# Tuning a helical minibinder against an iron-sulphur cluster binding protein

The binder covered a proline-rich surface made almost entirely of loops, with acidic residues on one side and cysteines on the other. It belongs to a Chloroflexota protein containing the iron-sulphur cluster binding domain of a dihydroorotate dehydrogenase electron transfer subunit.

Target sequence: MATGTGIVLELRLEAEGLSGWIACPPGLHPAPGQYLAASGSDPGDPLPSVLFTSGASNAYAPPVAAGQAALRLAPPLPPAWYAGMPLALRGPLGNGFHMPASARRVALACPAGPPYRLLPLAAQALSQRAAVVVYASAAPAGLPEAVEVLPLDLLTEAPAWADFIALDVCPADLPGLRTQLGLKPHQRPPCQVQALIVTPMPCIGMAECGICAVHTREGWKLACSNGPVFDFNDLEGT

Starting binder, 72 residues: MEDEEDKEYVKIIEEIFKKMYEYYIEKGNTNKAANIEALYIKYKRKPTPKDKLKYFKRIRKHLKAFIIRFLR

Predicted starting complex, target first:
């Protein structure tokens, strides 16, 4: 874990909230499913912001100074941000996805909305010549043409097809997750399944608030430090 | 007597949570408003005023800038 400074490059208002790009030292760049903590200049705002990458669209990346790299961020970004705003950054934080280089049929799903935080995995999967299917109610703009989008209710068919499944869920989704995947109680999926579990993180890994706790077979774990990505087979209450 | 002081501190703390939530709602920062709500729910579920104060003492350093602002 490291610290550094960044700058807000571009912002756009989308249906899901503010999205955009920041300049960020490459040593802080989060892997898919990892995150950054960001503090702005507002002394009255006690909470850092948690930032997940939505991946790189290299065709649209703004130019950056030497020693920096452009990083695209998943919405919603803090509404007080503005282009040119300096950021105090800490990261990368958390444990991200571990997609096998051998994966050839990759399923990505975000039940709550567009799978912005999973887009880096789509790019990674295409780069290793895997077929990619996104299961979503709405597709984010700018998906590569090679990425197939299917309705979310077809996610029940993904374990029969995919050799790797990545999920972006909130804790409220966990009790229904086996049903969404078309799995019987106690059934192990026939392929590797990993879930990014997005919780509120008011203390960002300090382990003092207890808000980001996730129930696993090994007991309660903190999403902010032990996750936020977990192996599906380690989760309880799915 | 100590229980009465604890009850008074609990009232102050609940007002602090309300003000923080309203601050983020007013700023349109729904993610941080949800963070405050999650903290409040966990705080409120503590069974006694003493347990609530123990939890608040554990988390208050993360809220220090706002607590100072509220008390002015």

All structures and outcomes here were computed, not measured. Each mutant was made from, and compared with, the best design so far.

## 1. Y23W+H62I+A65P

Binder Tyr23 hydrogen-bonded to target Asp42, His62 touched target Cys203 and Met206 and hydrogen-bonded to Glu208, and Ala65 grazed target Pro43. The mutant was predicted to strengthen binding greatly and was carried forward.

Trp23 lay against target Asp42 and Asp45, Ile62 kept the Cys203 and Met206 contacts, and Pro65 met Pro46. Binder Lys61 traded its Glu208 salt bridge for a hydrogen bond to the Met206 backbone. Nonpolar fit may have outweighed the lost polar contacts, though no change was isolated.

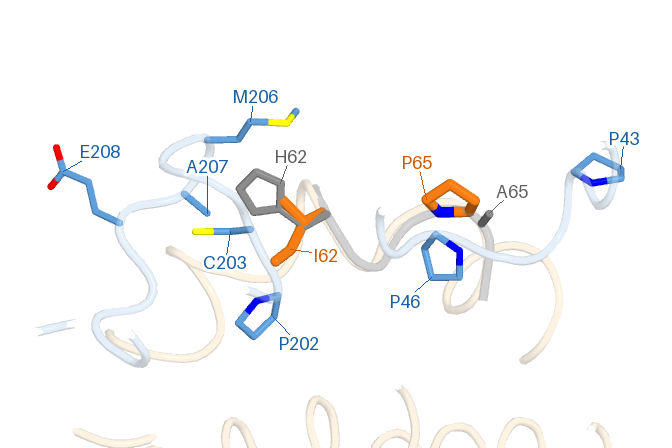
H62I and A65P near target Pro46, Cys203 and Met206, with old side chains gray, new ones orange and target residues blue. Throughout, dashed lines are the polar contacts of just the one model drawn; the text follows the consensus of the predictions, so the two can differ.

## 2. G28V+I36N

Binder Gly28, in a loop, brushed target Pro79, while Ile36 rested on target Leu47. The pair was predicted to be very harmful, and no reliable bound arrangement emerged. Asparagine may suit a leucine neighbour poorly, or valine may strain the loop.

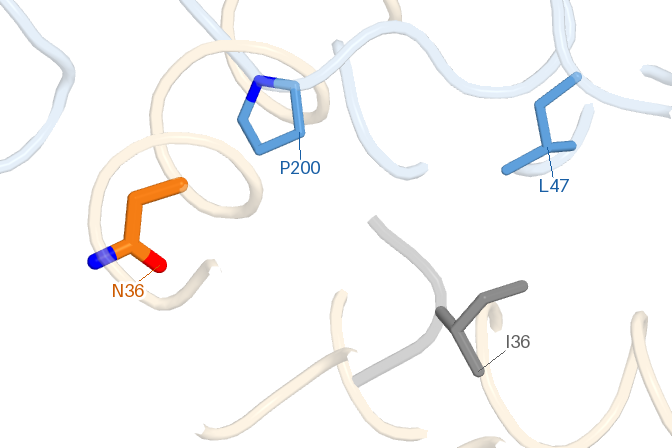
I36N, overlaid on the earlier design's pose, near target Leu47 and Pro200.

## 3. A38M+Y55I

Binder Ala38 touched target Ile211, and Tyr55 leaned on target Cys209, hydrogen-bonding to its backbone. Predicted binding weakened sharply. The binder could not be placed with confidence, but isoleucine cannot make that hydrogen bond, and methionine may have been too bulky.

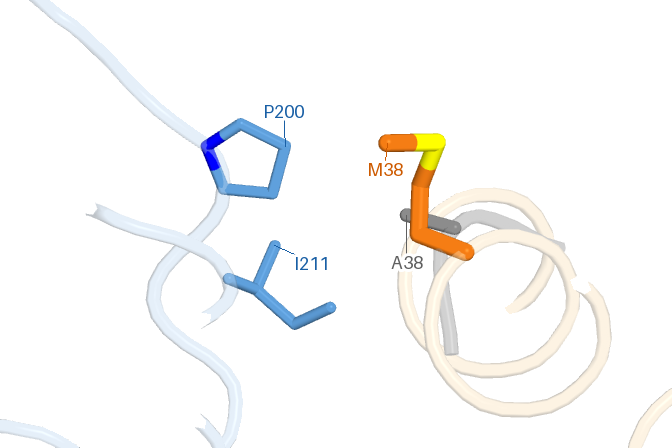
A38M near target Pro200 and Ile211.

## 4. M20L+R69K

Binder Met20 sat against target Pro46, and Arg69 against target Gly44. These changes were predicted to be helpful and were kept. Both new side chains retained the same partners, so the contacts do not explain the gain.

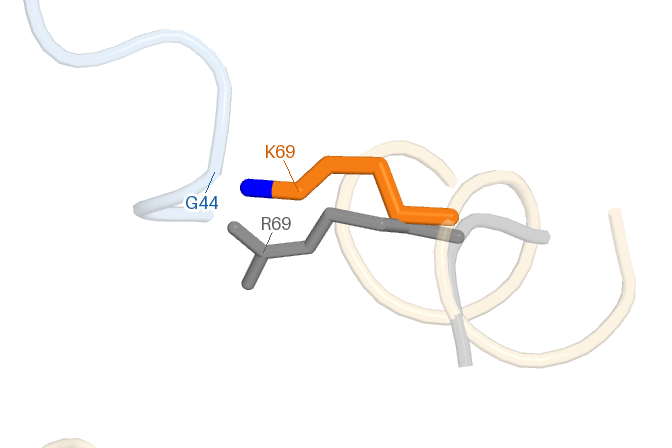
R69K beside target Gly44.

## 5. L39H+I59V

Binder Leu39 nestled among target Pro202, Cys209 and Ile211, and Ile59 also touched Cys209. The mutant was predicted to weaken binding greatly.

His39 kept those neighbours, but Val59 fell short and binder Tyr55 lost its hold on Cys209. A more polar residue and a shorter one probably loosened this hydrophobic cluster.

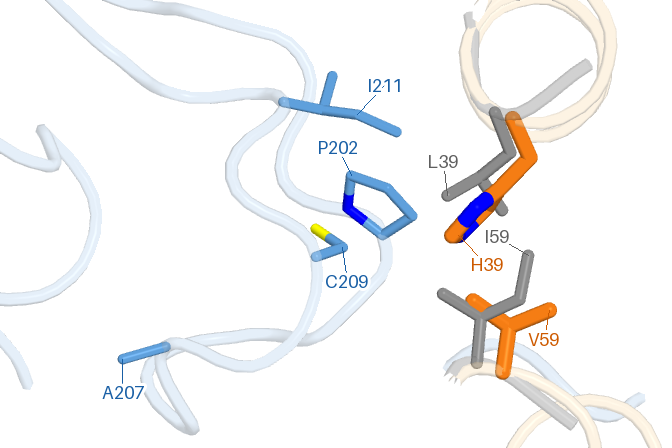
L39H and I59V near target Pro202, Cys209 and Ile211.

## 6. L20S+K42R+F66Y

Binder Leu20 and Phe66 both contacted target Pro46, while Lys42 lay along target Gly210 and Ile211. The prediction was for much weaker binding.

Arg42 added a hydrogen bond to the Gly210 backbone and Tyr66 stayed on Pro46, but Ser20 lost contact. Binder Tyr24 also lost its bond to the target Leu47 backbone. Removing leucine's nonpolar bulk is a plausible cause.

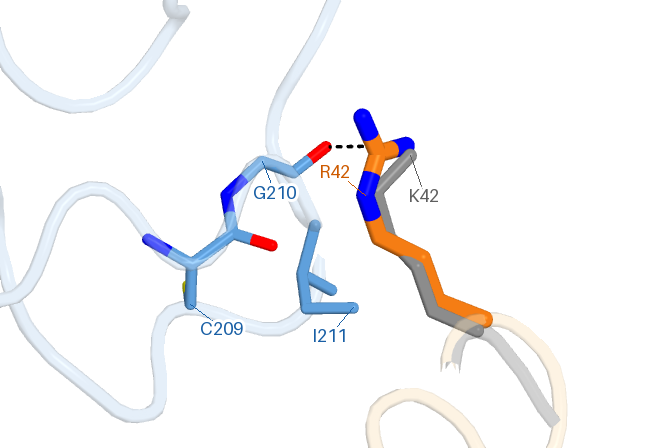
K42R near target Cys209, Gly210 and Ile211.

## 7. E2N+N35A+Y55R

Binder Glu2 had no lasting target contact, Asn35 touched target Pro202, and Tyr55 held target Cys209. Together the changes were predicted to be harmful.

Asn2 stayed clear and Ala35 still met Pro202, but Arg55 disengaged, and binder Leu39 and Ile59 left Cys209 too. The tyrosine ring may have organised that cluster.

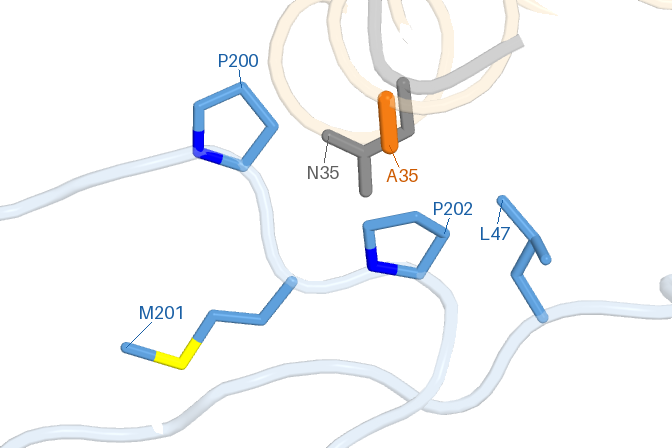
N35A near target Pro200, Met201 and Pro202.

## 8. Y24I+N35Q+Y55F

Binder Tyr24 lay against target Asp45 and Leu47, hydrogen-bonding to Asp45 and the Leu47 backbone. Asn35 touched target Pro202, and Tyr55 bonded to target Cys209. Binding was predicted to weaken markedly.

Gln35 additionally reached Pro200, but Ile24 only skimmed Asp45, and Phe55 only skimmed Cys209. Phenylalanine keeps the ring without the hydroxyl, suggesting that the hydrogen bond helped seat Tyr55, although losing Tyr24 could also explain the decline.

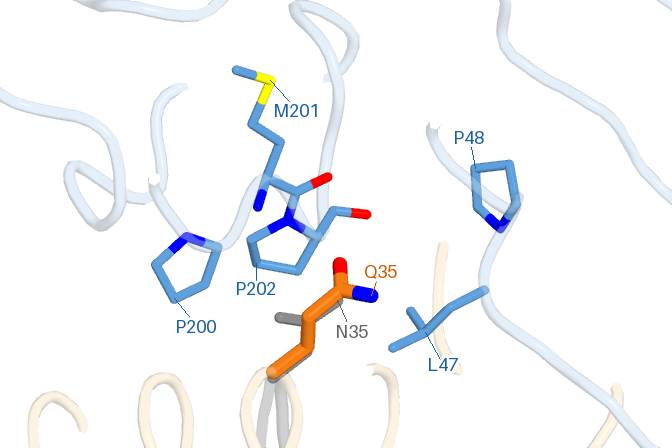
N35Q near target Leu47, Pro200 and Pro202.

## 9. Y24Q+F66I

Binder Tyr24 bridged target Asp45 and Leu47, and Phe66 covered target Pro46. This mutant was predicted to be very harmful and yielded no trustworthy pose. Both changes removed aromatic rings, which may have left too little flat surface against this loop.

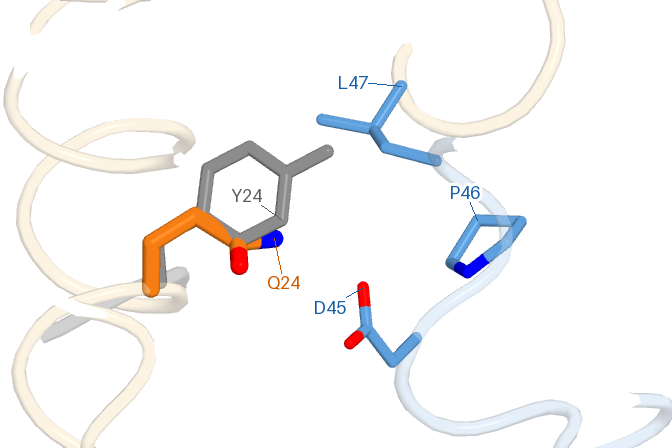
Y24Q near target Asp45, Pro46 and Leu47.

## 10. N29D+N35A

Binder Asn29 touched target Pro79 from the loop, and Asn35 touched target Pro202 from the second helix. The pair was predicted to strengthen binding and became the best design so far.

Both contacts persisted, while binder Ile62 lost target Met206, so contacts offer no clear reason. Alanine favors helices, and aspartate can cap a helix's start, so the binder's own shape may have benefited. N35A also appeared in mutant 7, where its companions may have masked any benefit.

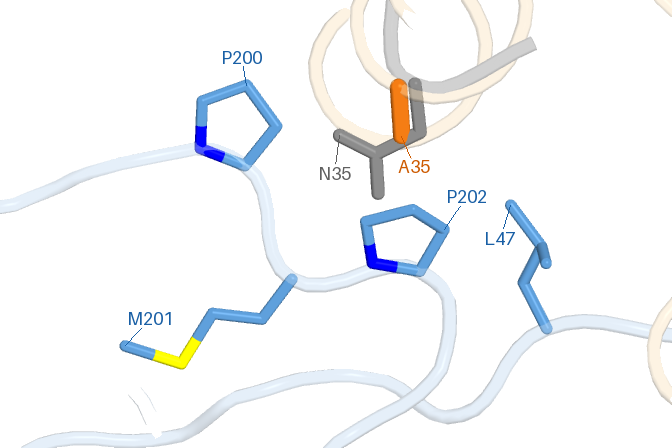
N35A beside target Pro200, Met201 and Pro202.

## 11. D3Y+Y55R

Binder Asp3 made no stable target contact, whereas Tyr55 both touched and hydrogen-bonded to target Cys209. Predicted binding weakened.

Tyr3 remained uninvolved. Arg55 kept the backbone bond but not the packing, and binder Leu39 and Ile59 again left Cys209. The hydrogen bond alone was apparently no substitute for tyrosine.

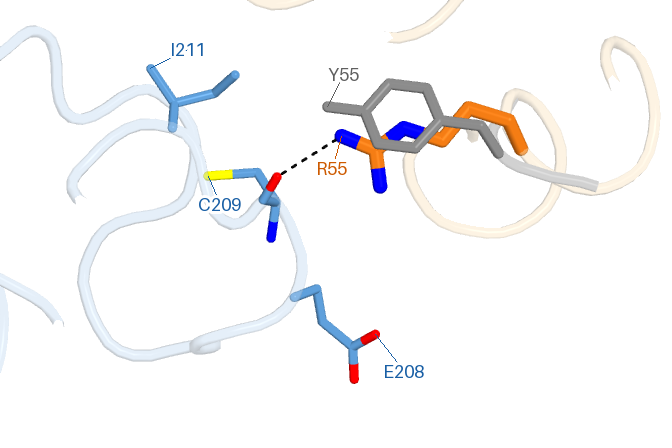
Y55R near target Glu208, Cys209 and Ile211.

## 12. A34Q+F70Y

Neither binder Ala34 nor Phe70 consistently touched the target. The changes were predicted to be harmless, with no clear gain, and were not kept. The new side chains also stayed off the target, probably explaining the indifference.

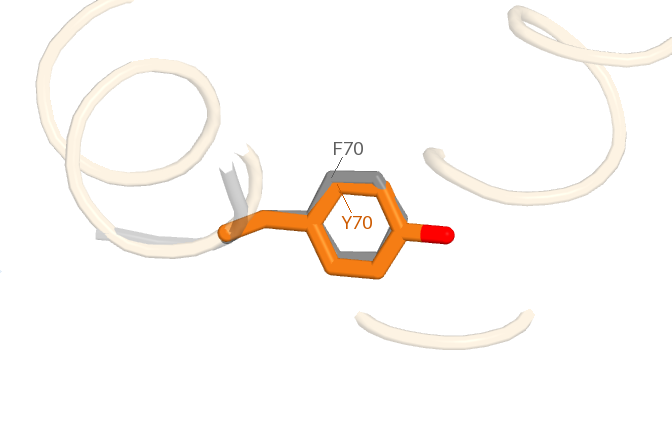
F70Y, with no target residue close enough to draw.

## 13. D29F+K32H

Binder Asp29 touched target Pro79. Lys32 formed a salt bridge with target Asp45 and hydrogen-bonded to Ser49 and the Leu47 backbone. The mutant was predicted to weaken binding severely.

Phe29 spread across target Pro78, Pro79 and Ala80. His32 kept the hydrogen bonds but, being shorter and mostly neutral, lost the salt bridge. That loss, or removing Asp29, probably outweighed the extra contact.

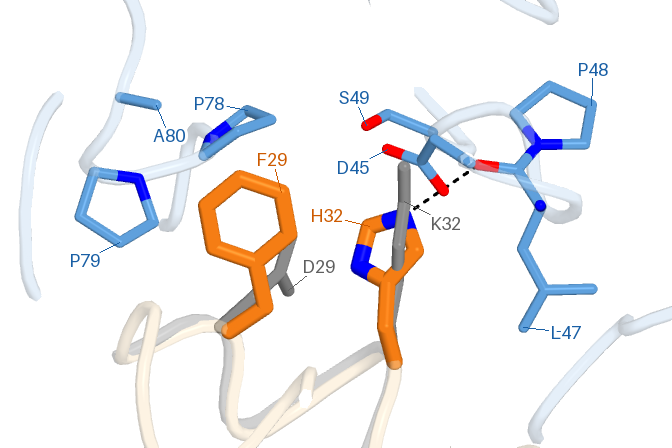
K32H and D29F near target Asp45, Leu47, Ser49 and Pro79.

## 14. G28P+Y55R

Binder Gly28 lightly touched target Pro79, and Tyr55 gripped target Cys209. The combination was predicted to be very harmful.

Pro28 remained peripheral, Arg55 lost contact, and binder Lys61 let go of target Met206 and Ala207. The drop was larger than in the earlier Y55R mutants, hinting that rigid proline also disturbed the loop.

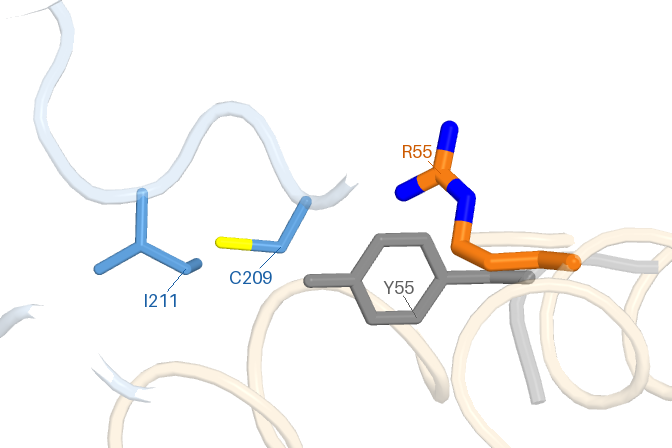
Y55R near target Cys209 and Ile211.

## 15. I36L+L63H

Binder Ile36 rested on target Leu47, and Leu63 grazed target Pro46 and Leu47. Far weaker binding was predicted.

His63 touched Leu47 and hydrogen-bonded to the target Pro46 and Pro202 backbones, but Leu36 nearly lost Leu47. Binder Leu39 left target Cys209, and Lys61 left Met206 and Ala207. The new bonds may have come at the cost of overall fit.

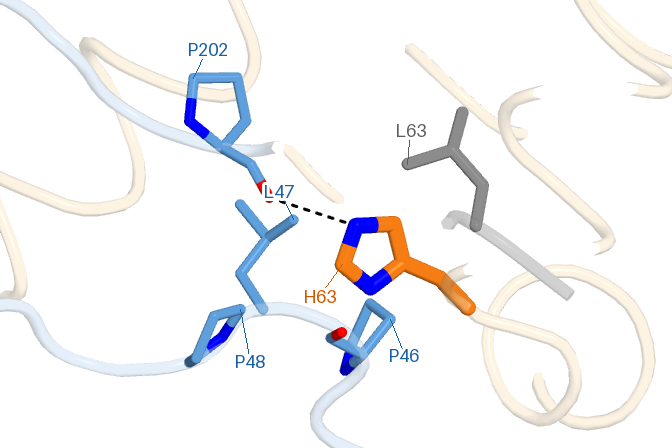
L63H near target Pro46, Leu47 and Pro202.

## What the target wants

Mutant 10 was the overall best, carrying M20L+Y23W+N29D+N35A+H62I+A65P+R69K. It had a confidently modelled interface and far stronger predicted binding than the start.

Final binder: MEDEEDKEYVKIIEEIFKKLYEWYIEKGDTNKAAAIEALYIKYKRKPTPKDKLKYFKRIRKILKPFIIKFLR

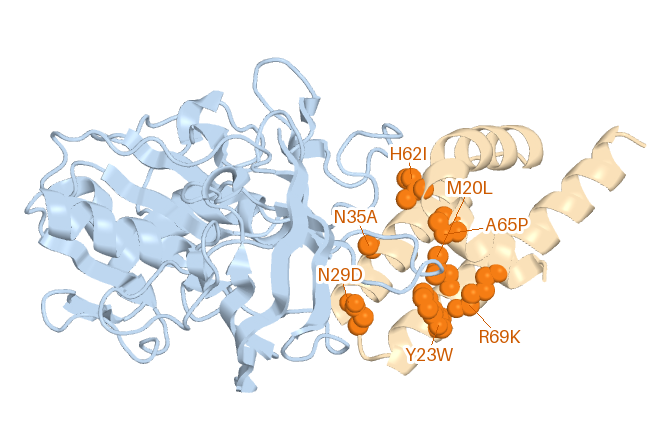
The final complex, with the target pale blue, the binder pale orange and side chains that differ from the start as orange spheres.

Changes always came in groups, so single-position preferences remain inferences. Around target Asp45, Pro46 and Leu47, the predictions favor nonpolar cover from binder Leu20, Trp23, Ile36, Pro65 and Phe66. They also favor Tyr24 for its ring and hydrogen bonds, and Lys32 for its charge opposite Asp45.

Around target Pro202, Cys203, Cys209 and Ile211, they favor small binder residues at Ala35 and Ala38, aliphatic Leu39, Ile59 and Ile62, and Tyr55, which supplies both packing and a backbone hydrogen bond.

They argue against replacing Tyr24, Tyr55 or Gly28, putting polar residues at binder positions 20, 36, 39 or 63, and accepting new contacts that cost established ones.